Designing an antibody against a phage protein

How can an antibody recognize a surface that mixes acidic, basic, polar and aromatic side chains? This site on a phage protein spreads all four across helices, strands and loops. Binding strips water from them, so the antibody must offer suitable partners in return, with a shape that fits.

Target sequence: MSQDLLQVIKKAAMDAVETSNPMMIAFGTIESLNPLVVYIEQKASFDEFFLIQTETFKRYTDKKIGDKLVLIRMQGGQQYLILDRM

Starting antibody Fv: VH: DVQLQESGPSLVKPSQTLSLTCSVTGDSITNLFWSWIRKFPGNRLEYMGYVDSDGGTLYNPSLKSRISITRDTSKNQYYLDLNSVTTEDTATYYCANVNLNYWGQGTLVTVSA VL: DIVLTQSPATLSVTPGNSVSLSCRASQSVKKYLHWYQQKSHESPRLLIKYANQLESGIPSRFRGRGRGTRFRLSINSVETEDFGMYFCQQRGTFPFTFGGGTKLEIK

The predicted pose of the binder on its target:
Amino acid sequence: MSQDLLQVIKKAAMDAVETSNPMMIAFGTIESLNPLVVYIEQKASFDEFFLIQTETFKRYTDKKIGDKLVLIRMQGGQQYLILDRM
Amino acid sequence: DVQLQESGPSLVKPSQTLSLTCSVTGDSITNLFWSWIRKFPGNRLEYMGYVDSDGGTLYNPSLKSRISITRDTSKNQYYLDLNSVTTEDTATYYCANVNLNYWGQGTLVTVSA
Amino acid sequence: DIVLTQSPATLSVTPGNSVSLSCRASQSVKKYLHWYQQKSHESPRLLIKYANQLESGIPSRFRGRGRGTRFRLSINSVETEDFGMYFCQQRGTFPFTFGGGTKLEIK
């Protein structure tokens, strides 16, 4: 009985984490700079409506199309934070 | 390649709920954001809203609380529910990804007594 | 909501000639303006993204330009398969909105 309850609690916890869409590392490539567009996970392009930029990233003067980026998909899934270039 | 196909009734009575299904093949619906768009008679297009990769939604304010977009990741499907329809909701309904480079064929829904 | 006004409503052209379609926004959308083609009994097809970027698989006779509030779609040497409806869409501000369309028809 206690083992059965433990397994139920474990499964419920894992299901809750997965359905909350926790923060995940993602990778992208700069597709355009004016406007900024990032092609993420070889699936879709996202513009500034969907991107959060750090001040460090904004200040880079040598960004170019094809630069590889590390991103975090924010919890809730509607936006990506650009962490930095790779 | 990603393919989308709308399904659902072609005729809905006023005051009822319009319910449509979009079936996605060629990719998981958890990888992209997914939209509903409608085209009214007279060629007016309206972006209705989207569901994101984790099930969150953003709806056109013109639809207020009448719209609901949901998904079933195990079936790789997402859904449109539009409540309290009137004849003004008669349109061709399309599913598409949020970038609008993959579209379903569209399905005409007529709202008529 | 941002209103997009397309002109002309209808444009008649002989194949081989060039045309230009206009889209004007009620306020700036920067470069977040896309162009779509829709032929009879077909779904819309993305042509131009972000004002001037050609979508993969779209012929180079299509060219977009503009920024802010004024945008144009040009078709150099119109071909018979180009006839249909053309819509602009802004994605700078939600809700994303479409223009009323321009019908391109054979003269």
């Amino acid at each position: 009985m206690s083992q059965d309850l433990l397994q139920v609690i474990k499964k419920a916890a894992m299901d809750a984490v997965e359905t909350s869409n926790p923060m995940m590392i993602a990778f992208g490539t700069i597709e355009s700079l004016n406007p900024l567009v990032v092609y993420i996970e070889q699936k879709a392009s996202f513009d500034e409506f969907f991107l959060i930029q750090t001040e460090t990233f904004k200040r880079y003067t040598d960004k170019k199309i094809g630069d590889k980026l590390v991103l975090i998909r924010m919890q809730g899934g509607q936006q990506y934070l650009i962490l930095d270039r790779m | 390649d990603v393919q989308l196909q709308e399904s659902g009734p072609s005729l809905v009575k006023p005051s009822q709920t319009l319910s449509l299904t979009c079936s996605v093949t060629g990719d998981s619906i958890t990888n992209l954001f997914w939209s509903w768009i409608r085209k009214f008679p007279g060629n007016r297009l309206e972006y209705m809203g989207y569901v994101d990769s984790d099930g969150g939604t953003l709806y056109n304010p013109s639809l207020k609380s009448r719209i609901s977009i949901t998904r079933d990741t195990s079936k790789n499907q997402y859904y449109l529910d539009l409540n309290s329809v009137t004849t003004e909701d008669t349109a061709t309904y399309y599913c598409a990804n949020v970038n609008l480079n993959y579209w379903g064929q569209g399905t005409l829904v007529t709202v008529s007594a | 909501d941002i209103v997009l006004t397309q002109s002309p409503a209808t444009l008649s052209v002989t194949p081989g000639n060039s045309v230009s379609l206009s889209c004007r926004a009620s306020q700036s959308v920067k470069k977040y303006l896309h162009w779509y083609q829709q032929k009879s009994h077909e779904s819309p097809r993305l042509l131009i993204k972000y004002a001037n970027q050609l979508e993969s698989g779209i012929p180079s006779r299509f060219r977009g330009r503009g920024r802010g509030t004024r945008f144009r779609l040009s078709i150099n040497s119109v071909e018979t398969e180009d006839f249909g409806m053309y819509f602009c869409q802004q994605r700078g501000t939600f809700p994303f909105t479409f223009g009323g369309g321009t019908k391109l028809e054979i003269k």

All structures and binding effects described here are computed, and none has been measured. Antibody residues are marked VH or VL and numbered sequentially along each chain, and residues without a chain label belong to the target. Each mutant is made from the running best and compared with it. The starting design, which holds that place at first, has no reliably modelled binding position.

What happens when VH L58M, VH N99H and VL K31R are made together?

Result: Predicted affinity stays about the same. These substitutions lie in CDR-H2, CDR-H3 and CDR-L1, respectively. The antibody's placement is uncertain both before and after, so there are no dependable contacts to compare, and the individual effects cannot be separated. The starting design remains the running best.

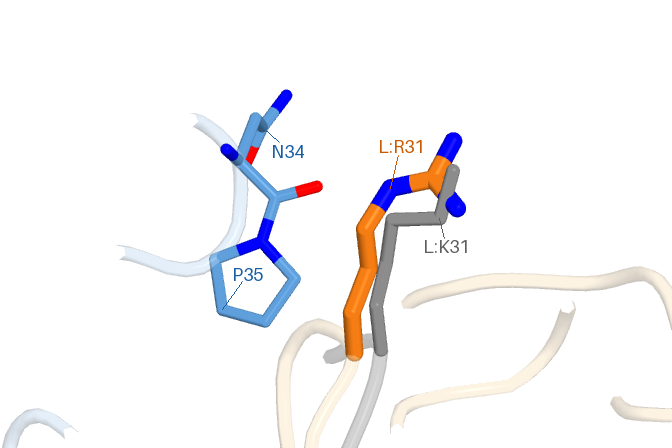
VL K31R is shown with target N34 and P35, with the old side chain in gray, the new one in orange and target residues in blue. These views use one predicted model apiece and draw its polar contacts as dashes; the text counts only contacts that most of the models share.

How does VH S53D, which puts an acid in CDR-H2, affect binding?

Result: This substitution is expected to help. With serine the complex could not be modelled with confidence, whereas VH D53 forms salt bridges with K43 and R73 and a hydrogen bond to Y80. A carboxylate suits this group of strand residues, since it can pair with positive charges and accept a hydrogen bond from a tyrosine hydroxyl. That match probably anchors the antibody. The mutant becomes the running best.

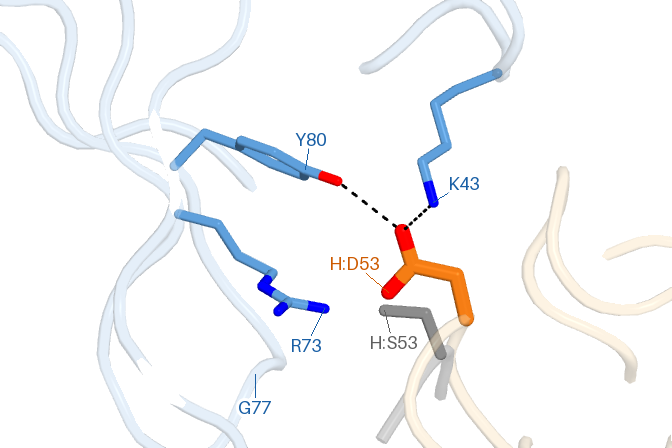
VH S53D is shown with target K43, R73, G77 and Y80.

What follows from lengthening an amide side chain in CDR-H3 with VH N99Q?

Result: Predicted affinity increases. Asparagine and glutamine both hydrogen bond to the backbone of S45, and elsewhere VH D52 loses its hydrogen bond to the backbone of Q78. The contacts therefore do not explain the gain, although the longer side chain may reach S45 more comfortably. VH Q99 is carried forward.

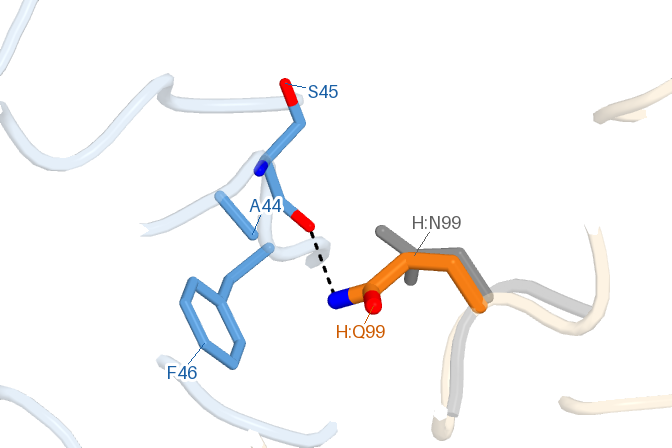
VH N99Q is shown with target A44, S45 and F46.

What does a longer acid do in CDR-H2, as in VH D54E?

Result: Little change in binding is predicted. The aspartate rests against N21, while the glutamate lies against R73 and forms a salt bridge with it. VL K31 also gains contact with P35. Since VH D52 and VH D53 already pair with R73, another acid may have little to add. The running best keeps VH D54.

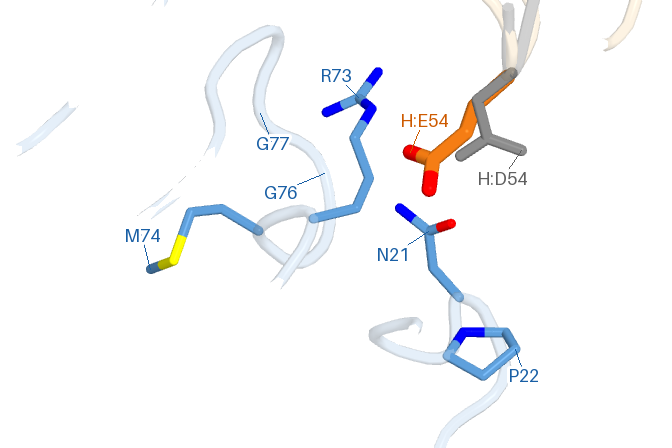
VH D54E is shown with target residues including N21 and R73.

How does the antibody fare with VH D52H, also in CDR-H2?

Result: Predicted affinity decreases. The aspartate forms a salt bridge with R73 and sits against Q78. Histidine gives up the salt bridge, contacts G76, G77 and Q78, and hydrogen bonds to Q78 and the backbone of G76. These new contacts do not make a better design, so either the lost charge or the ring's bulk could be responsible. VH D52 stays.

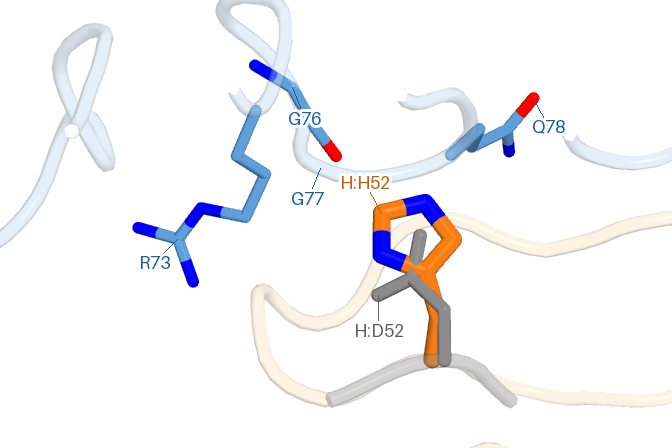
VH D52H is shown with target R73, G76, G77 and Q78.

What if the charge at that position is reversed by VH D52K?

Result: The substitution is expected to hurt. Lysine still touches Q78 and hydrogen bonds to the backbone of G76, but cannot pair with R73. Its neighbours suffer too: VH Y50 no longer lies against Q78, VH D53 loses its hydrogen bond to Y80, and the VH T57 backbone loses its bond to Q78. A long, positive side chain beside an arginine appears to disturb the surrounding loop. It is not kept.

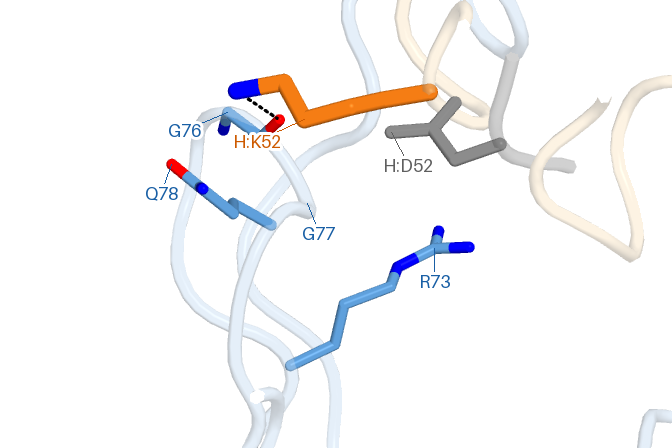
VH D52K is shown with target R73, G76, G77 and Q78.

What is the effect of adding a negative charge to CDR-H1 with VH N31D?

Result: Predicted affinity is essentially unchanged. The asparagine only grazes Q42 and K43, and the aspartate only grazes K43. No salt bridge forms, which suggests that a nearby lysine is not enough unless the acid is placed to engage it. The running best retains VH N31.

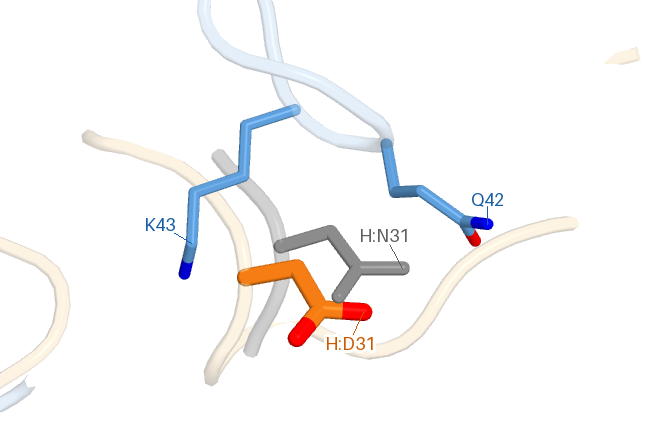
VH N31D is shown with target Q42 and K43.

How does a branched hydrophobic side chain perform in VH D52I?

Result: This mutant has lower predicted affinity. Isoleucine sits against G77 and Q78, with no salt bridge to R73. VH D53 again loses its hydrogen bond to Y80, and VH L32 loses contact with K43. A bulky nonpolar group seems a poor fit in this polar corner, so the aspartate is retained.

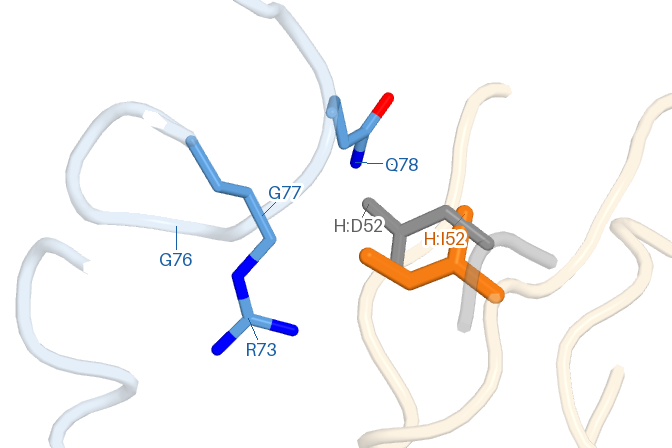
VH D52I is shown with target R73, G76, G77 and Q78.

What comes of placing a large aromatic ring in CDR-H2 with VH L58W?

Result: Tryptophan is expected to hurt binding. Leucine makes a hydrophobic contact with F49, whereas tryptophan leans on Q78 instead, and the hydrogen bond from the VH T57 backbone to Q78 disappears. The ring may be too large to occupy the leucine's place beside F49. VH L58 remains.

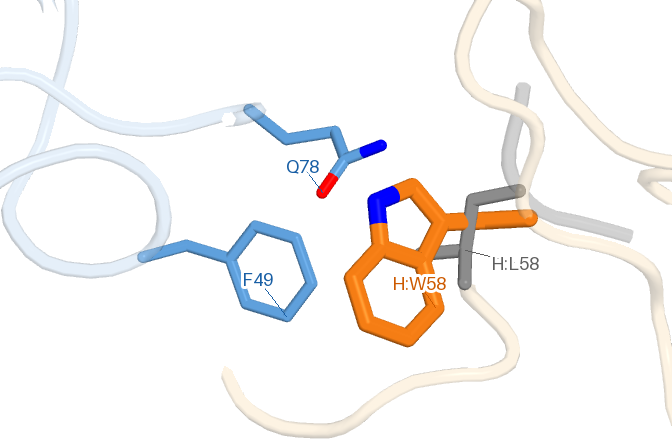
VH L58W is shown with target F49 and Q78.

What about a small, neutral side chain, as in VH D52S?

Result: The predicted effect is roughly neutral. Serine only brushes G77, giving up both the R73 salt bridge and the contact with Q78. The missing salt bridge is therefore unlikely to be the whole reason that histidine, lysine and isoleucine did worse. A better inference is that this position prefers a small polar residue, with VH D53 available to pair with R73. The running best is unchanged.

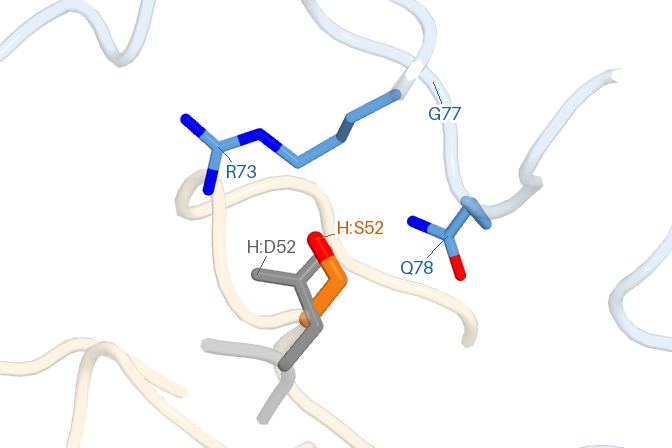
VH D52S is shown with target R73, G77 and Q78.

How does exchanging a ring for an amide in CDR-H2, VH Y50Q, turn out?

Result: Predicted affinity rises. Tyrosine contacts F50 and Q78 and hydrogen bonds to Q78. Glutamine lets go of F50 but keeps both interactions with Q78. Around it, the VH G56 backbone takes over from that of VH T57 in bonding to Q78, and VH L58 now touches Q78 as well. The slimmer side chain may let the loop close around this target glutamine. The mutant becomes the running best.

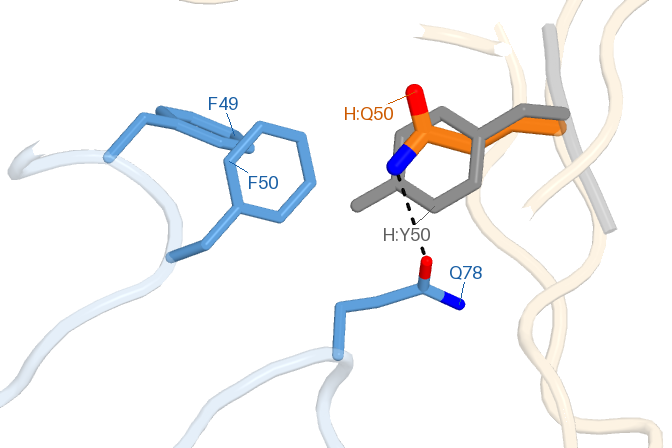
VH Y50Q is shown with target F49, F50 and Q78.

What does VL R91I do in CDR-L3?

Result: Predicted affinity decreases sharply, and the antibody can no longer be placed reliably. The arginine makes only slight contact with F50, which does not account for so large a loss. Its charge may matter near the acidic D47, or it may support the shape of the antibody's loops. VL R91 is retained.

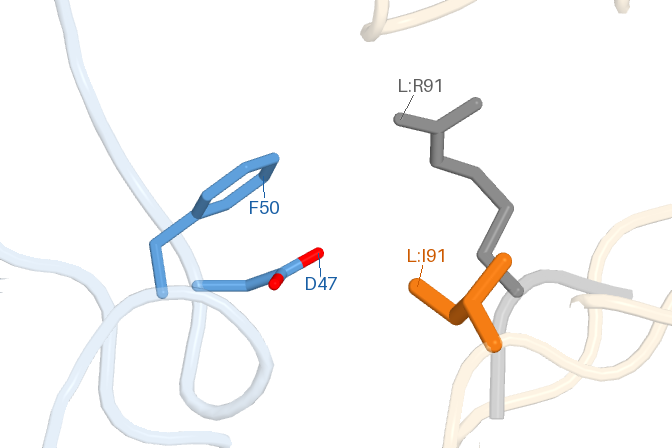
VL R91I is shown with target D47 and F50.

What happens when CDR-H1 becomes more polar through VH L32N?

Result: The change is expected to help. Leucine lies against K43 and A44. Asparagine keeps only the A44 contact, while neighbouring VH N31 settles against K43. No new hydrogen bond explains the gain, though a smaller polar residue may sit more easily beside the charged lysine. VH N32 joins the running best.

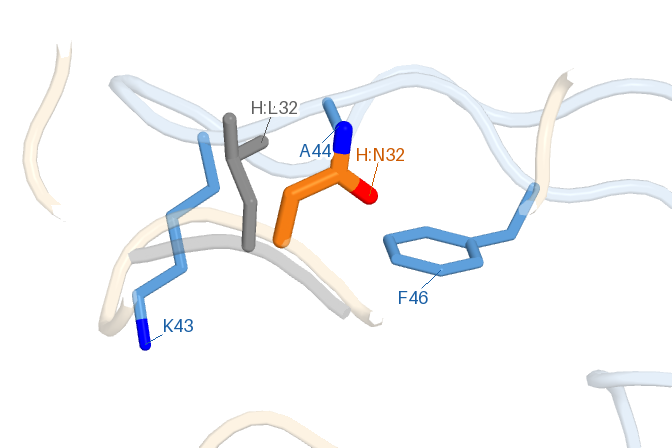
VH L32N is shown with target K43, A44 and F46.

And what of VH F33Q, at the next position in CDR-H1?

Result: This substitution is expected to hurt severely. The phenylalanine nestles against F46, F50, R73 and Q78, and with glutamine the modelled binding position becomes uncertain. The ring probably serves as a hydrophobic core, linking the target's phenylalanines to the patch that CDR-H2 holds. A flexible amide offers no comparable flat, nonpolar surface. VH F33 stays.

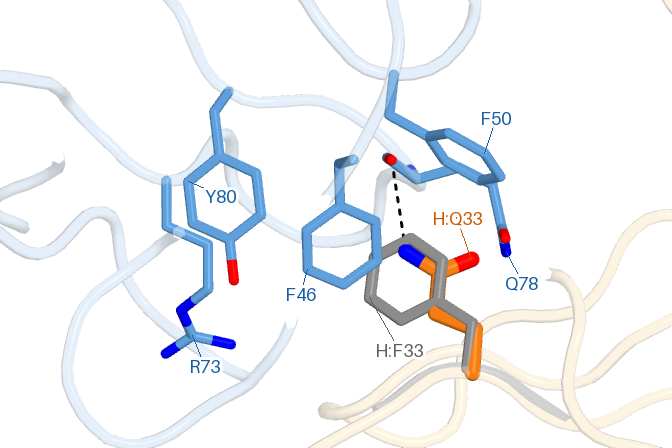
VH F33Q is shown with target F46, F50, R73, Q78 and Y80.

What is the combined effect of VL Y32F in CDR-L1 with VL Y50G and VL Q53R in CDR-L2?

Result: Together they increase predicted affinity. VL F32 keeps the tyrosine's contacts with P35 and E48, but loses the D47 contact and the hydrogen bond to E48. VL Y50 lay against P35, V37 and D47 and hydrogen bonded to D47, whereas glycine only skims P35. VL Q53 lightly touched S32, N34 and P35, while arginine rests against S32 and hydrogen bonds to it.

Elsewhere, VL R91 gains a salt bridge with D47, VL K31 meets P35, and VL F96 meets F50. Trimming the tyrosines may free D47 to pair with VL R91, but no single substitution can be credited. All three are carried forward.

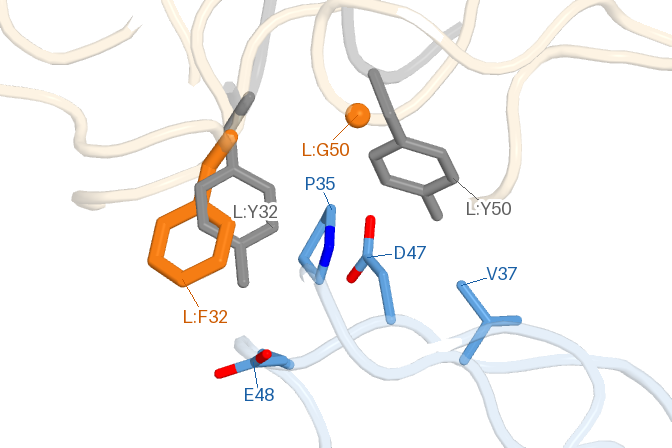
VL Y32F and VL Y50G are shown with target P35, V37, D47 and E48.

The best design overall combines VH L32N, Y50Q, S53D and N99Q with VL Y32F, Y50G and Q53R. Its predicted binding is far better than that of the starting design, and its interface is modelled with confidence.

Final antibody Fv: VH: DVQLQESGPSLVKPSQTLSLTCSVTGDSITNNFWSWIRKFPGNRLEYMGQVDDDGGTLYNPSLKSRISITRDTSKNQYYLDLNSVTTEDTATYYCANVQLNYWGQGTLVTVSA VL: DIVLTQSPATLSVTPGNSVSLSCRASQSVKKFLHWYQQKSHESPRLLIKGANRLESGIPSRFRGRGRGTRFRLSINSVETEDFGMYFCQQRGTFPFTFGGGTKLEIK

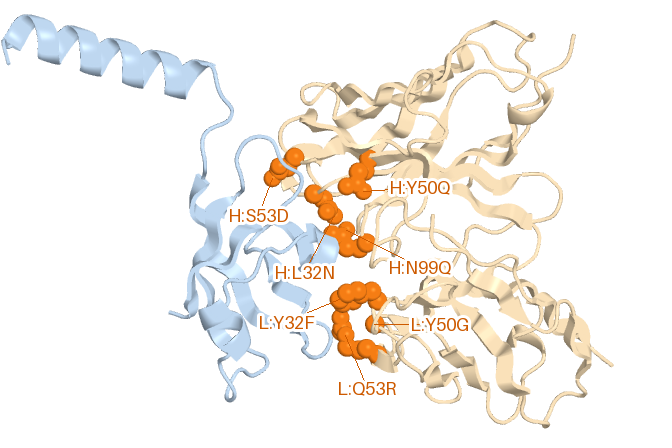
The whole final complex is shown with the target in pale blue, the antibody in pale orange and the side chains that differ from the start as orange spheres.

What does this target want from a binder? The predictions favor an acid at VH 53 facing K43, R73 and Y80, and an aromatic ring at VH 33 against F46 and F50. They favor glutamine at VH 50 for Q78 and at VH 99 for the S45 backbone, a small polar residue at VH 52, asparagine at VH 32, and leucine at VH 58 beside F49. In VL they favor arginine at position 91, which pairs with D47 in the final model, and F32, G50 and R53 as a set. VL F94 and VL F96 also cover the target's phenylalanines, though neither was varied.

The predictions argue against bulky residues at VH 52, tryptophan at VH 58, and above all replacing VH F33 with a polar residue or VL R91 with a hydrophobic one. A new acid at VH 31 or a longer one at VH 54 brings no expected benefit, so charge appears to pay only where it is well placed and needed.